Student: Which surface of the target does the binder cover? The target is CwlO from Lactobacillaceae, and the binder is a 72-residue minibinder.

Target sequence: MVTSIGRMAVALCELVIDTGTSLVGHSPYVWGGGRNSWSIAARQFDCSSFVRWCFANSGVFAGNVGDAVTYSQTSLGQGVPWSNIRRGDIFFMDHIGHVGIYLGGQYFLHDSPSSPTGGVGVSRLSDVVDRDDRAYAVPWYDIVDGVVRRLV

Starting binder: MSEESKRYIRGIEKLFESTEADGRVLSPEEEELRRYILANIDKLSKEEQSAAMHRLLVGFGIILSKEERARQ

Structure prediction before any mutation:
């Protein structure tokens, strides 16, 4: 028998994910966006403000709107080892310079100029990060930091 | 075509590329949905575009359907 707490956590993770995926293809990456009412209404976010918005819009506290930066997000919720990452966890990349929501199956939801849409998109950890220097292009899994936070 | 519509279409096409690289075989329903979106992008509202993307993400198993969520 799954506990009512366990069912609530799964349902809440799915609401967070549904909220964020509703913006795929409709929300550009805007550095500094998503920290005031104007940019939020325009659906203009960066990586960390997008993550905060997904959780906050689902009723899960994810830090103050004005302080939604990757470094403050590394202390949210419960820390779990990378090996225990699951659908709905947030994880960090590029020396804590980027954050995404893990979806399972090596997929993650994030807001990045390097995503397929150039904004809110779904990437696979094996997808190559869009860089200026193709000689050193690497998959997302090579720049994962190993920090994982479970907010639900 | 607007820049927003171009971004949406690029996202759709990349999604198909990623799932094919993952060894996924496209269903006839998924291929038909892809064609419908590409042919009708200028006539779809933002709500319709979002619903179509959601159906694709569910169809690819990237997000759960409403029924699948209820069984969790």
């Amino acid at each position: 028998m799954v506990t009512s707490i366990g069912r609530m956590a799964v349902a809440l993770c799915e609401l967070v994910i549904d909220t964020g995926t509703s913006l795929v293809g409709h929300s550009p990456y805007v550095w500094g966006g998503g920290r005031n009412s104007w940019s939020i209404a325009a659906r203009q976010f960066d990586c960390s403000s997008f993550v905060r918005w997904c959780f906050a819009n689902s009723g899960v506290f994810a830090g103050n709107v004005g302080d939604a930066v990757t470094y403050s997000q590394t202390s949210l919720g419960q820390g779990v080892p990378w090996s225990n990452i699951r659908r709905g966890d947030i994880f960090f990349m590029d020396h804590i310079g980027h954050v995404g929501i893990y979806l399972g199956g090596q997929y993650f939801l994030h807001d990045s100029p390097s995503s397929p849409t150039g904004g809110v998109g779904v990437s696979r950890l094996s997808d190559v990060v869009d860089r200026d220097d193709r000689a050193y292009a690497v998959p997302w899994y090579d720049i994962v930091d190993g920090v994982v936070r479970r907010l639900v | 075509m607007s820049e927003e519509s171009k971004r949406y279409i690029r996202g759709i096409e990349k999604l198909f590329e990623s799932t094919e690289a993952d060894g996924r075989v496209l269903s006839p329903e998924e291929e038909e949905l892809r064609r419908y979106i590409l042919a009708n992008i200028d006539k779809l509202s933002k709500e319709e575009q979002s619903a179509a993307m959601h159906r694709l993400l569910v169809g690819f198993g990237i997000i759960l359907s409403k029924e699948e969520r209820a069984r969790q």

Tutor: It covers a target helix, including Glu14, Asp18 and Thr21, the following loop with His26, strands carrying Tyr107 and Arg124, and a loop bearing Pro116 and Thr117. All structures and outcomes here are model predictions, plausible but untested. Each mutant is compared with the baseline, the best design so far.

Student: What is your verdict on Y8R with I63P: a help, a hindrance, or neither for binding?

Tutor: A predicted hindrance. Binder Tyr8 rests against target His26, and loop residue Ile63 against target Ile17. The mutant cannot be placed reliably, so its contacts are unknown. Proline may distort the loop, but neither change is tested alone.

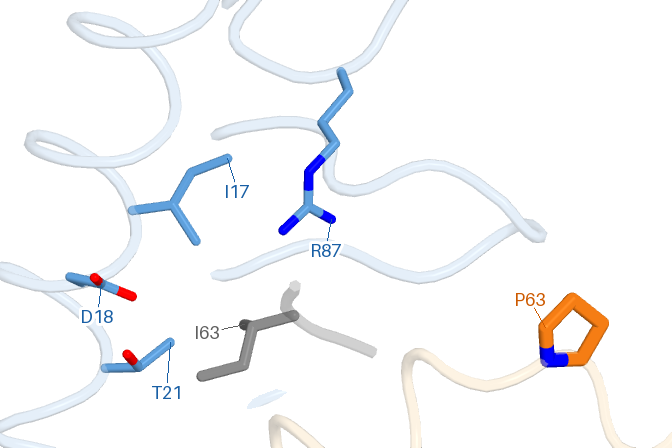
I63P, overlaid on the baseline pose near target Ile17 and Thr21, with the old side chain gray, the new one orange and target residues blue. In every panel, a dashed line is a polar contact in that particular model; some don't hold up in repeat predictions, and the text doesn't count them.

Student: Classify the effect of E4Q, R7V and D22S on affinity: enhancing, neutral, or detrimental?

Tutor: Detrimental, as modelled. In the binder's first helix, Glu4 grazes target Gly25 and His26, Arg7 meets target Thr117, and Asp22 forms a salt bridge with target Arg124. Serine cannot supply that charge, which may contribute. No dependable pose emerges.

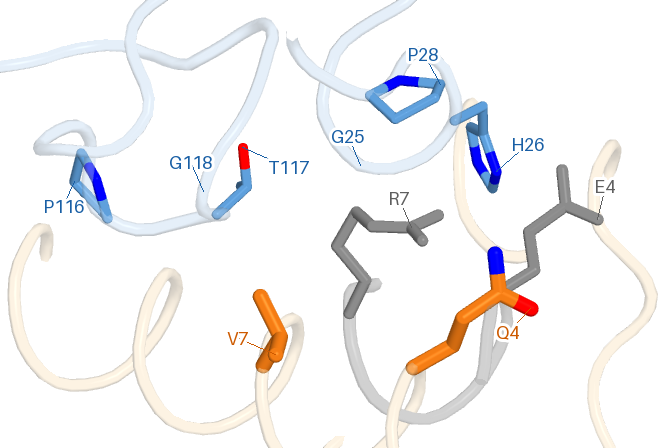
R7V and E4Q near target Gly25, His26 and Thr117.

Student: Assess whether R7Y with I62Y damages binding.

Tutor: It does; predicted binding suffers. Besides replacing Arg7, this alters binder Ile62, whose side chain touches target Tyr107 while its backbone hydrogen-bonds to target Arg87. A ring might crowd that spot, though the mutant's position is uncertain.

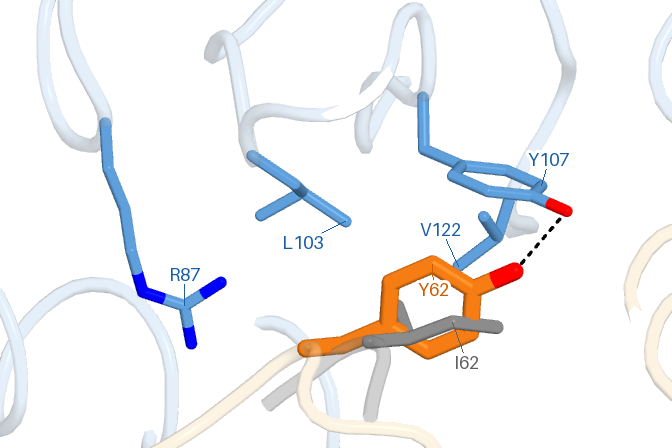
I62Y beside target Arg87, Leu103 and Tyr107.

Student: Do R7M and D22E help, hinder, or neither?

Tutor: They are expected to hinder, and the pose is unresolved. Methionine removes the binder's charge near target Thr117. Glutamate keeps the charge facing target Arg124 but reaches farther, so geometry could matter, unless R7M is responsible.

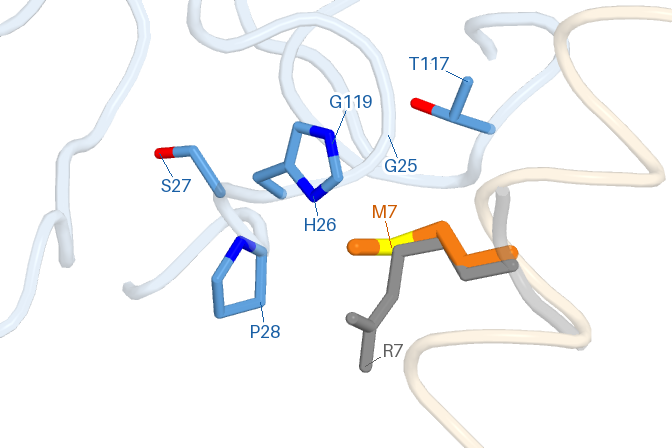
R7M near target His26 and Thr117.

Student: How would you classify D22L, M53L and I62V?

Tutor: Detrimental in the prediction, with no trustworthy placement. The binder gives up its acid opposite target Arg124, reshapes the third-helix side chain touching target Val24, and shortens the one against target Tyr107. Any of these could be costly.

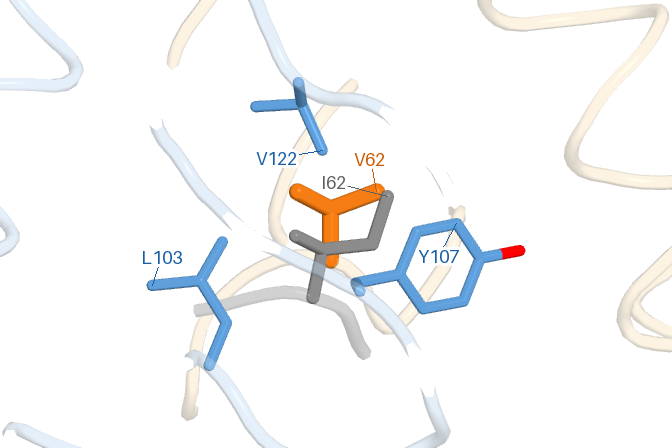
I62V, overlaid on the baseline pose near target Leu103, Tyr107 and Val122.

Student: Does R7Q with I62F damage binding?

Tutor: It does; computed binding weakens, and the docking is unclear. Another ring replaces the isoleucine beside target Tyr107, suggesting limited room. However, both aromatic mutants also lose binder Arg7, so the causes remain entangled.

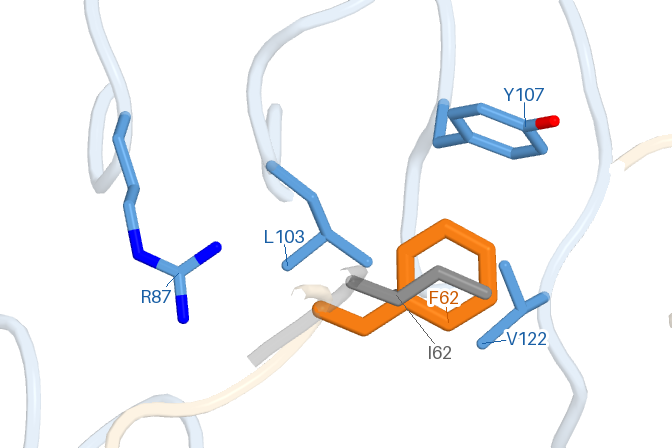
I62F beside target Arg87, Tyr107 and Val122.

Student: Your verdict on K46E with L57K?

Tutor: A hindrance, the model says. In the binder's third helix, Lys46 skims target His26 and Leu57 lies against target Thr21. The mutant has no reliable pose, but burying a lysine where leucine fits would plausibly be costly.

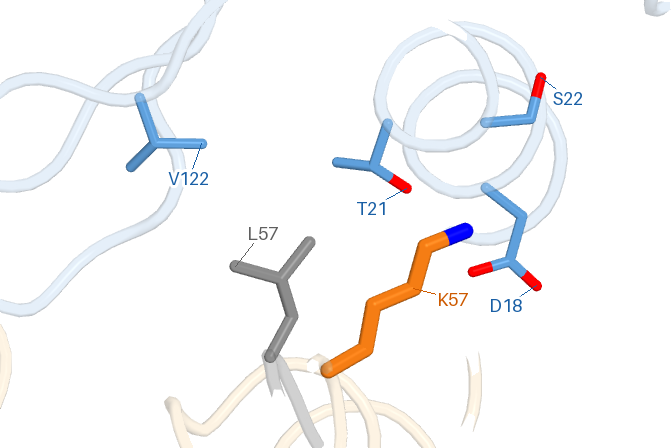
L57K, overlaid on the baseline pose near target Thr21 and Val122.

Student: Is T19V with K46E enhancing, neutral, or detrimental?

Tutor: Enhancing, by prediction, and both changes enter the baseline. Binder Glu46 sits against target His26, which lysine only skimmed, while Val19, like threonine, just brushes target Tyr107. Binder Lys14 also gains a salt bridge to target Asp127. An acid may suit the histidine better, though credit cannot be divided. Tolerance of K46E here points toward L57K as the previous mutant's problem.

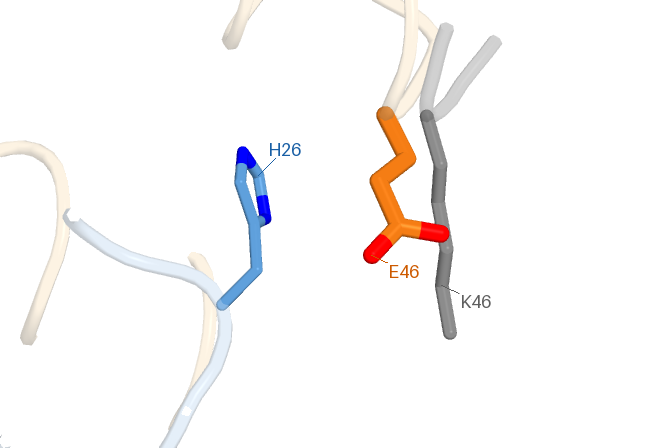
K46E beside target His26.

Student: Assess whether R7L, Y8I and R69N damage binding.

Tutor: They do; predicted binding suffers badly, with no credible pose. Binder Arg7 touches target Thr117, and Tyr8 now only grazes target Gly25 and His26. Arg69, in the fourth helix, lies along target Glu14 and pairs with Asp18. Short, neutral asparagine probably serves that acidic patch poorly.

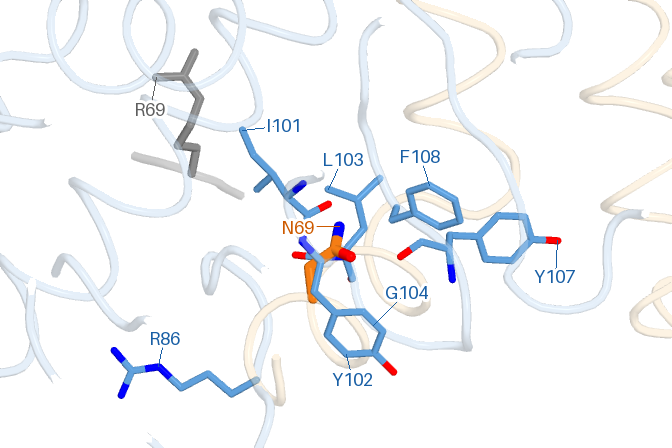
R69N, overlaid on the baseline pose, with target Arg86, Leu103 and Tyr107.

Student: Are G11D and L64I a help, a hindrance, or neither?

Tutor: A large predicted hindrance. Binder Gly11 lies just off target Pro116 and Thr117, where an acid may not fit. Binder Leu64 contacts target Glu14, and isoleucine branches closer to the backbone. Without a settled pose, both explanations are guesses.

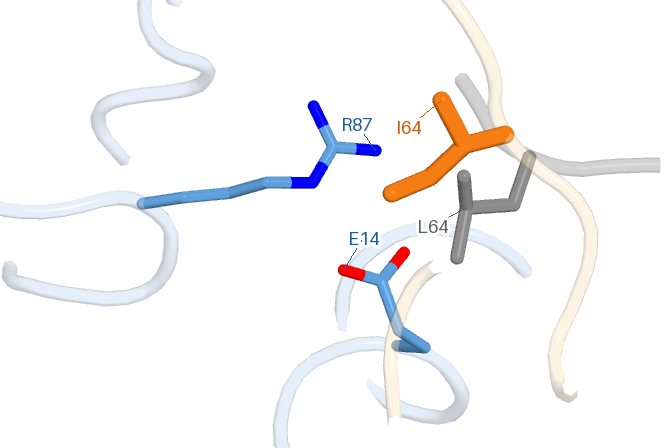
L64I, overlaid on the baseline pose near target Glu14 and Arg87.

Student: Classify S50D, M53K and L64G.

Tutor: Strongly detrimental, as computed, and the placement is doubtful. Binder Ser50 hydrogen-bonds to target His26, and Met53 covers target Val24. Charges there may be hard to bury, while glycine removes the side chain against target Glu14.

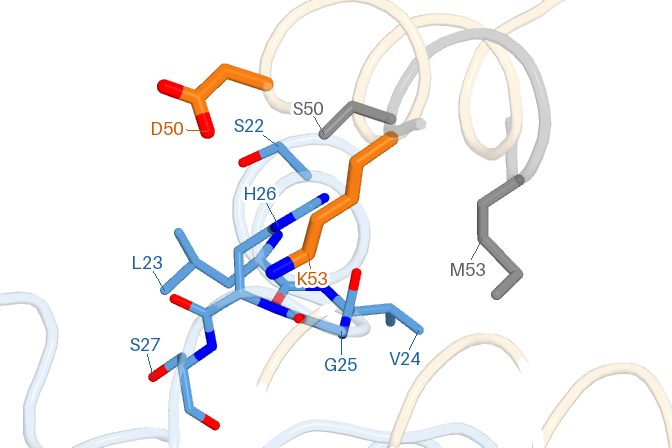
M53K and S50D, overlaid on the baseline pose near target Val24 and His26.

Student: Do Y8R, I9A and Q49R damage binding?

Tutor: They don't; predicted binding improves greatly, and this becomes the baseline. The pose shifts. Binder Arg8 reaches target Thr117, and Arg49 hydrogen-bonds to the backbone of target Gly25, where glutamine touched His26. Position 9 has no steady contact either way.

Binder Ile12, Leu15 and Val19 now meet target Thr117, Pro116 and Tyr107, respectively, while binder Arg7 and Lys14 lose their earlier partners. That nonpolar contact along the first helix may explain the gain, but no change is isolated. Y8R is evidently acceptable here, which casts suspicion on I63P earlier.

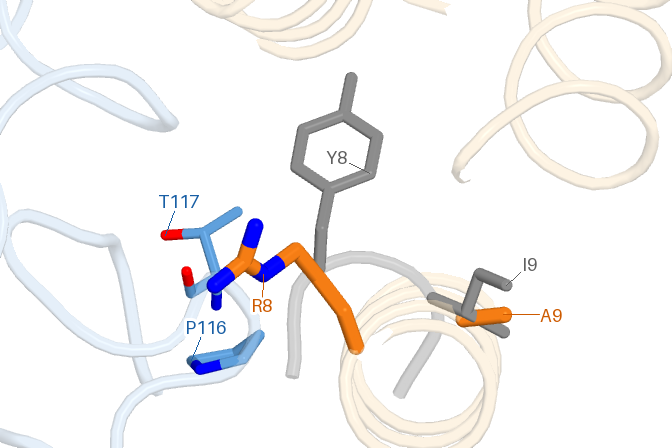
Y8R and I9A near target Pro116 and Thr117, with the old binder overlaid on the mutant's pose.

Student: What is your verdict on R49M?

Tutor: Neither help nor hindrance, really, in the prediction, so Arg49 stays. Methionine leans on target Gly25 without the hydrogen bond. Binder Ser18, His54 and Gln72 also lose contacts with target Arg124, Thr21 and Val10. Apparently a long, flexible side chain can serve here without a charge.

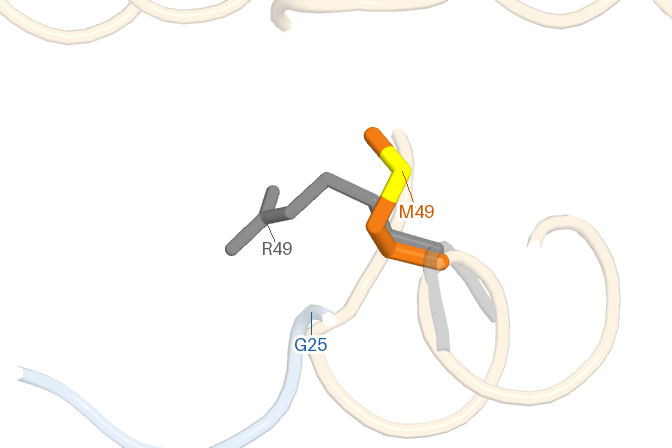
R49M beside target Gly25.

Student: How do D22Y, R24W and H54Q classify?

Tutor: As strongly detrimental to modelled affinity. Binder Asp22 pairs with target Arg124 and hydrogen-bonds to Tyr107, binder Arg24 also touches Tyr107, and His54 meets target Thr21. The mutant docks differently: Tyr22 lies against target Ser4 and Arg7, Gln54 against target Gly59, and Trp24 has no stable partner. Losing the polar anchors probably unseats it.

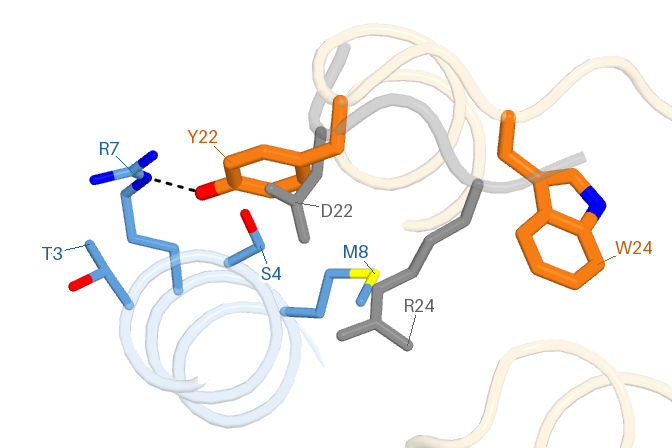
D22Y and R24W with target Ser4 and Arg7, the old binder overlaid on the mutant's pose.

Student: Assess whether R49F damages binding.

Tutor: It does; expected binding suffers. The ring contacts target Gly25 and Thr117, while binder Arg8 and Ile12 lose Thr117. Binder Ser18 swaps its backbone hydrogen bond to target Arg124 for simple contact, and a new bond from binder Lys14 to target Val128's backbone does not compensate. Since methionine is tolerated, the rigid ring seems a likelier cause than the lost charge.

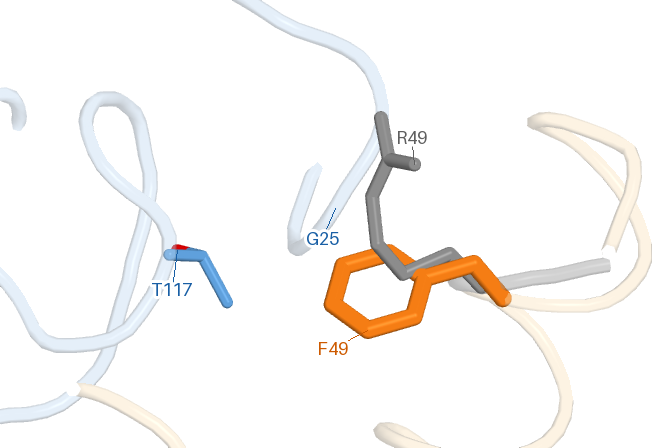
R49F beside target Gly25 and Thr117.

Student: R24I with S50T: help, hindrance, or neither?

Tutor: A major hindrance, computationally. Binder Ile24 loses arginine's contact with target Tyr107. Ser50 bonds to the backbone of target Ser22 and Val24, whereas Thr50 bonds to that of Val24, Gly25 and His26. Binder Asp22 and His54 also lose close contact with target Arg124 and Thr21. The local hydrogen bonds may come at the expense of the wider fit, though either change could be responsible.

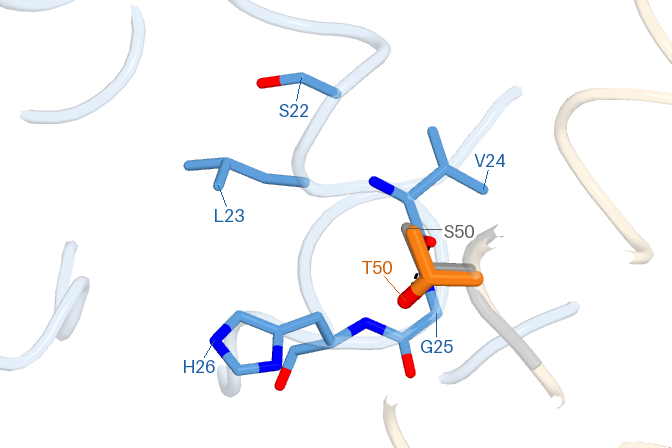
S50T beside target Ser22, Val24, Gly25 and His26.

Student: Classify the effect of R8Q.

Tutor: Enhancing, as predicted, and it joins the baseline. Binder Gln8 keeps the contact with target Thr117 and adds a hydrogen bond to its backbone. Binder Glu4 and Lys14 gain salt bridges to target Arg131 and Asp133, although binder Arg7 comes close to the like-charged Arg131. The shorter, neutral amide seems better matched to this loop.

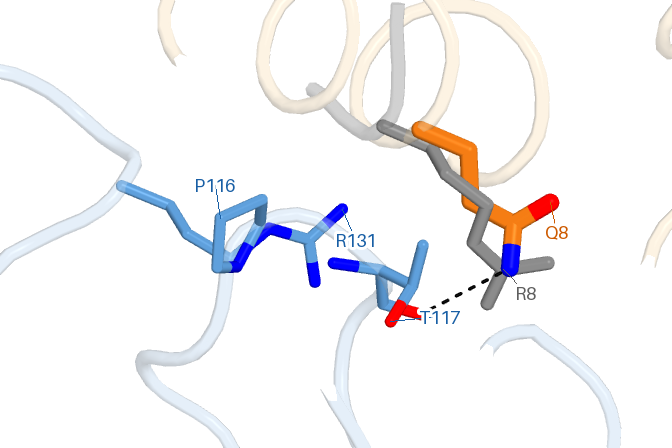
R8Q near target Pro116, Thr117 and Arg131.

Student: Does R49F with H54D damage binding?

Tutor: It does, severely, in the model, leaving no convincing pose. R49F is already unfavorable alone, giving up the bond to target Gly25. Binder His54 touches target Thr21 and hydrogen-bonds to Asp18, so aspartate would probably add repulsion.

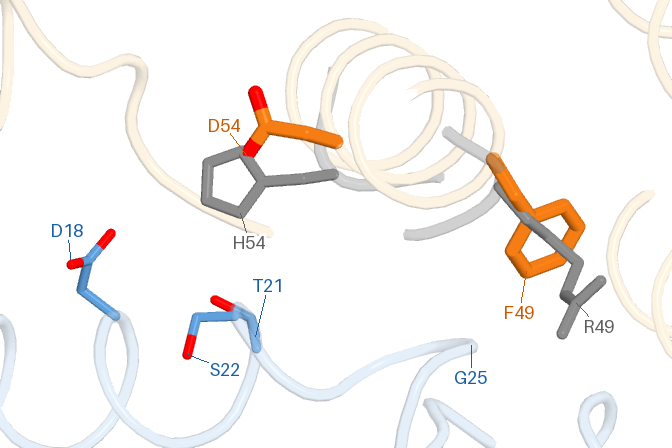
R49F and H54D near target Asp18, Thr21 and Gly25.

Student: And your verdict on S18D?

Tutor: A large predicted hindrance. Binder Ser18 hydrogen-bonds to target Arg124 and Asp127. Aspartate forms a salt bridge with Arg124 but sits near the negative Asp127. The pose shifts, breaking binder Glu4's bridge to target Arg131 and Gln8's bond to target Thr117. New contacts from binder Lys14 and Ser50 do not make up for it. A neutral hydroxyl can partner both charges, while an acid likely repels one.

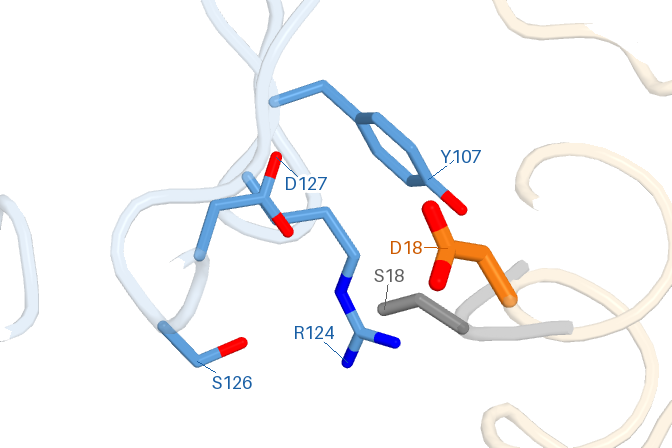
S18D near target Arg124 and Asp127.

Student: Which design is best overall?

Tutor: The one carrying Y8Q, I9A, T19V, K46E and Q49R relative to the start. It is predicted to bind far better, with a confidently modelled interface.

Final binder: MSEESKRQARGIEKLFESVEADGRVLSPEEEELRRYILANIDKLSEEERSAAMHRLLVGFGIILSKEERARQ

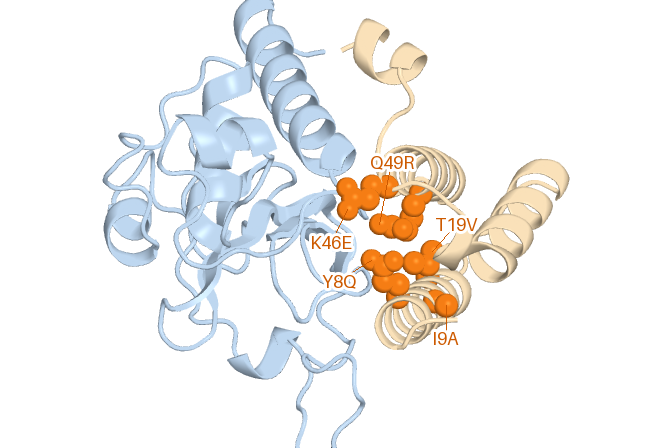
The final complex, with the target pale blue, the binder pale orange and the side chains that differ from the start as orange spheres.

Student: What does this target want from a binder?

Tutor: The clearest evidence comes from single changes. The predictions favor glutamine at binder position 8 for target Thr117's backbone, serine at 18 between target Arg124 and Asp127, and a flexible arginine or methionine at 49 beside target Gly25.

More tentatively, they favor nonpolar binder residues: Ile12, Leu15 and Val19 along target Thr117, Pro116 and Tyr107, and Met53, Leu57 and Ile62 against target Val24, Val122 and Tyr107. Around these, binder Asp22 pairs with target Arg124, Arg24 meets Tyr107, Glu46 meets His26, Ser50 bonds to the target backbone, and His54 and Arg69 engage target Asp18.

They disfavor an acid at binder position 18 and phenylalanine at 49. Judging only from combined changes, they also caution against charges at 11, 50, 53 and 57, an acid at 54, rings at 62, proline at 63, and replacing Asp22 or Arg69.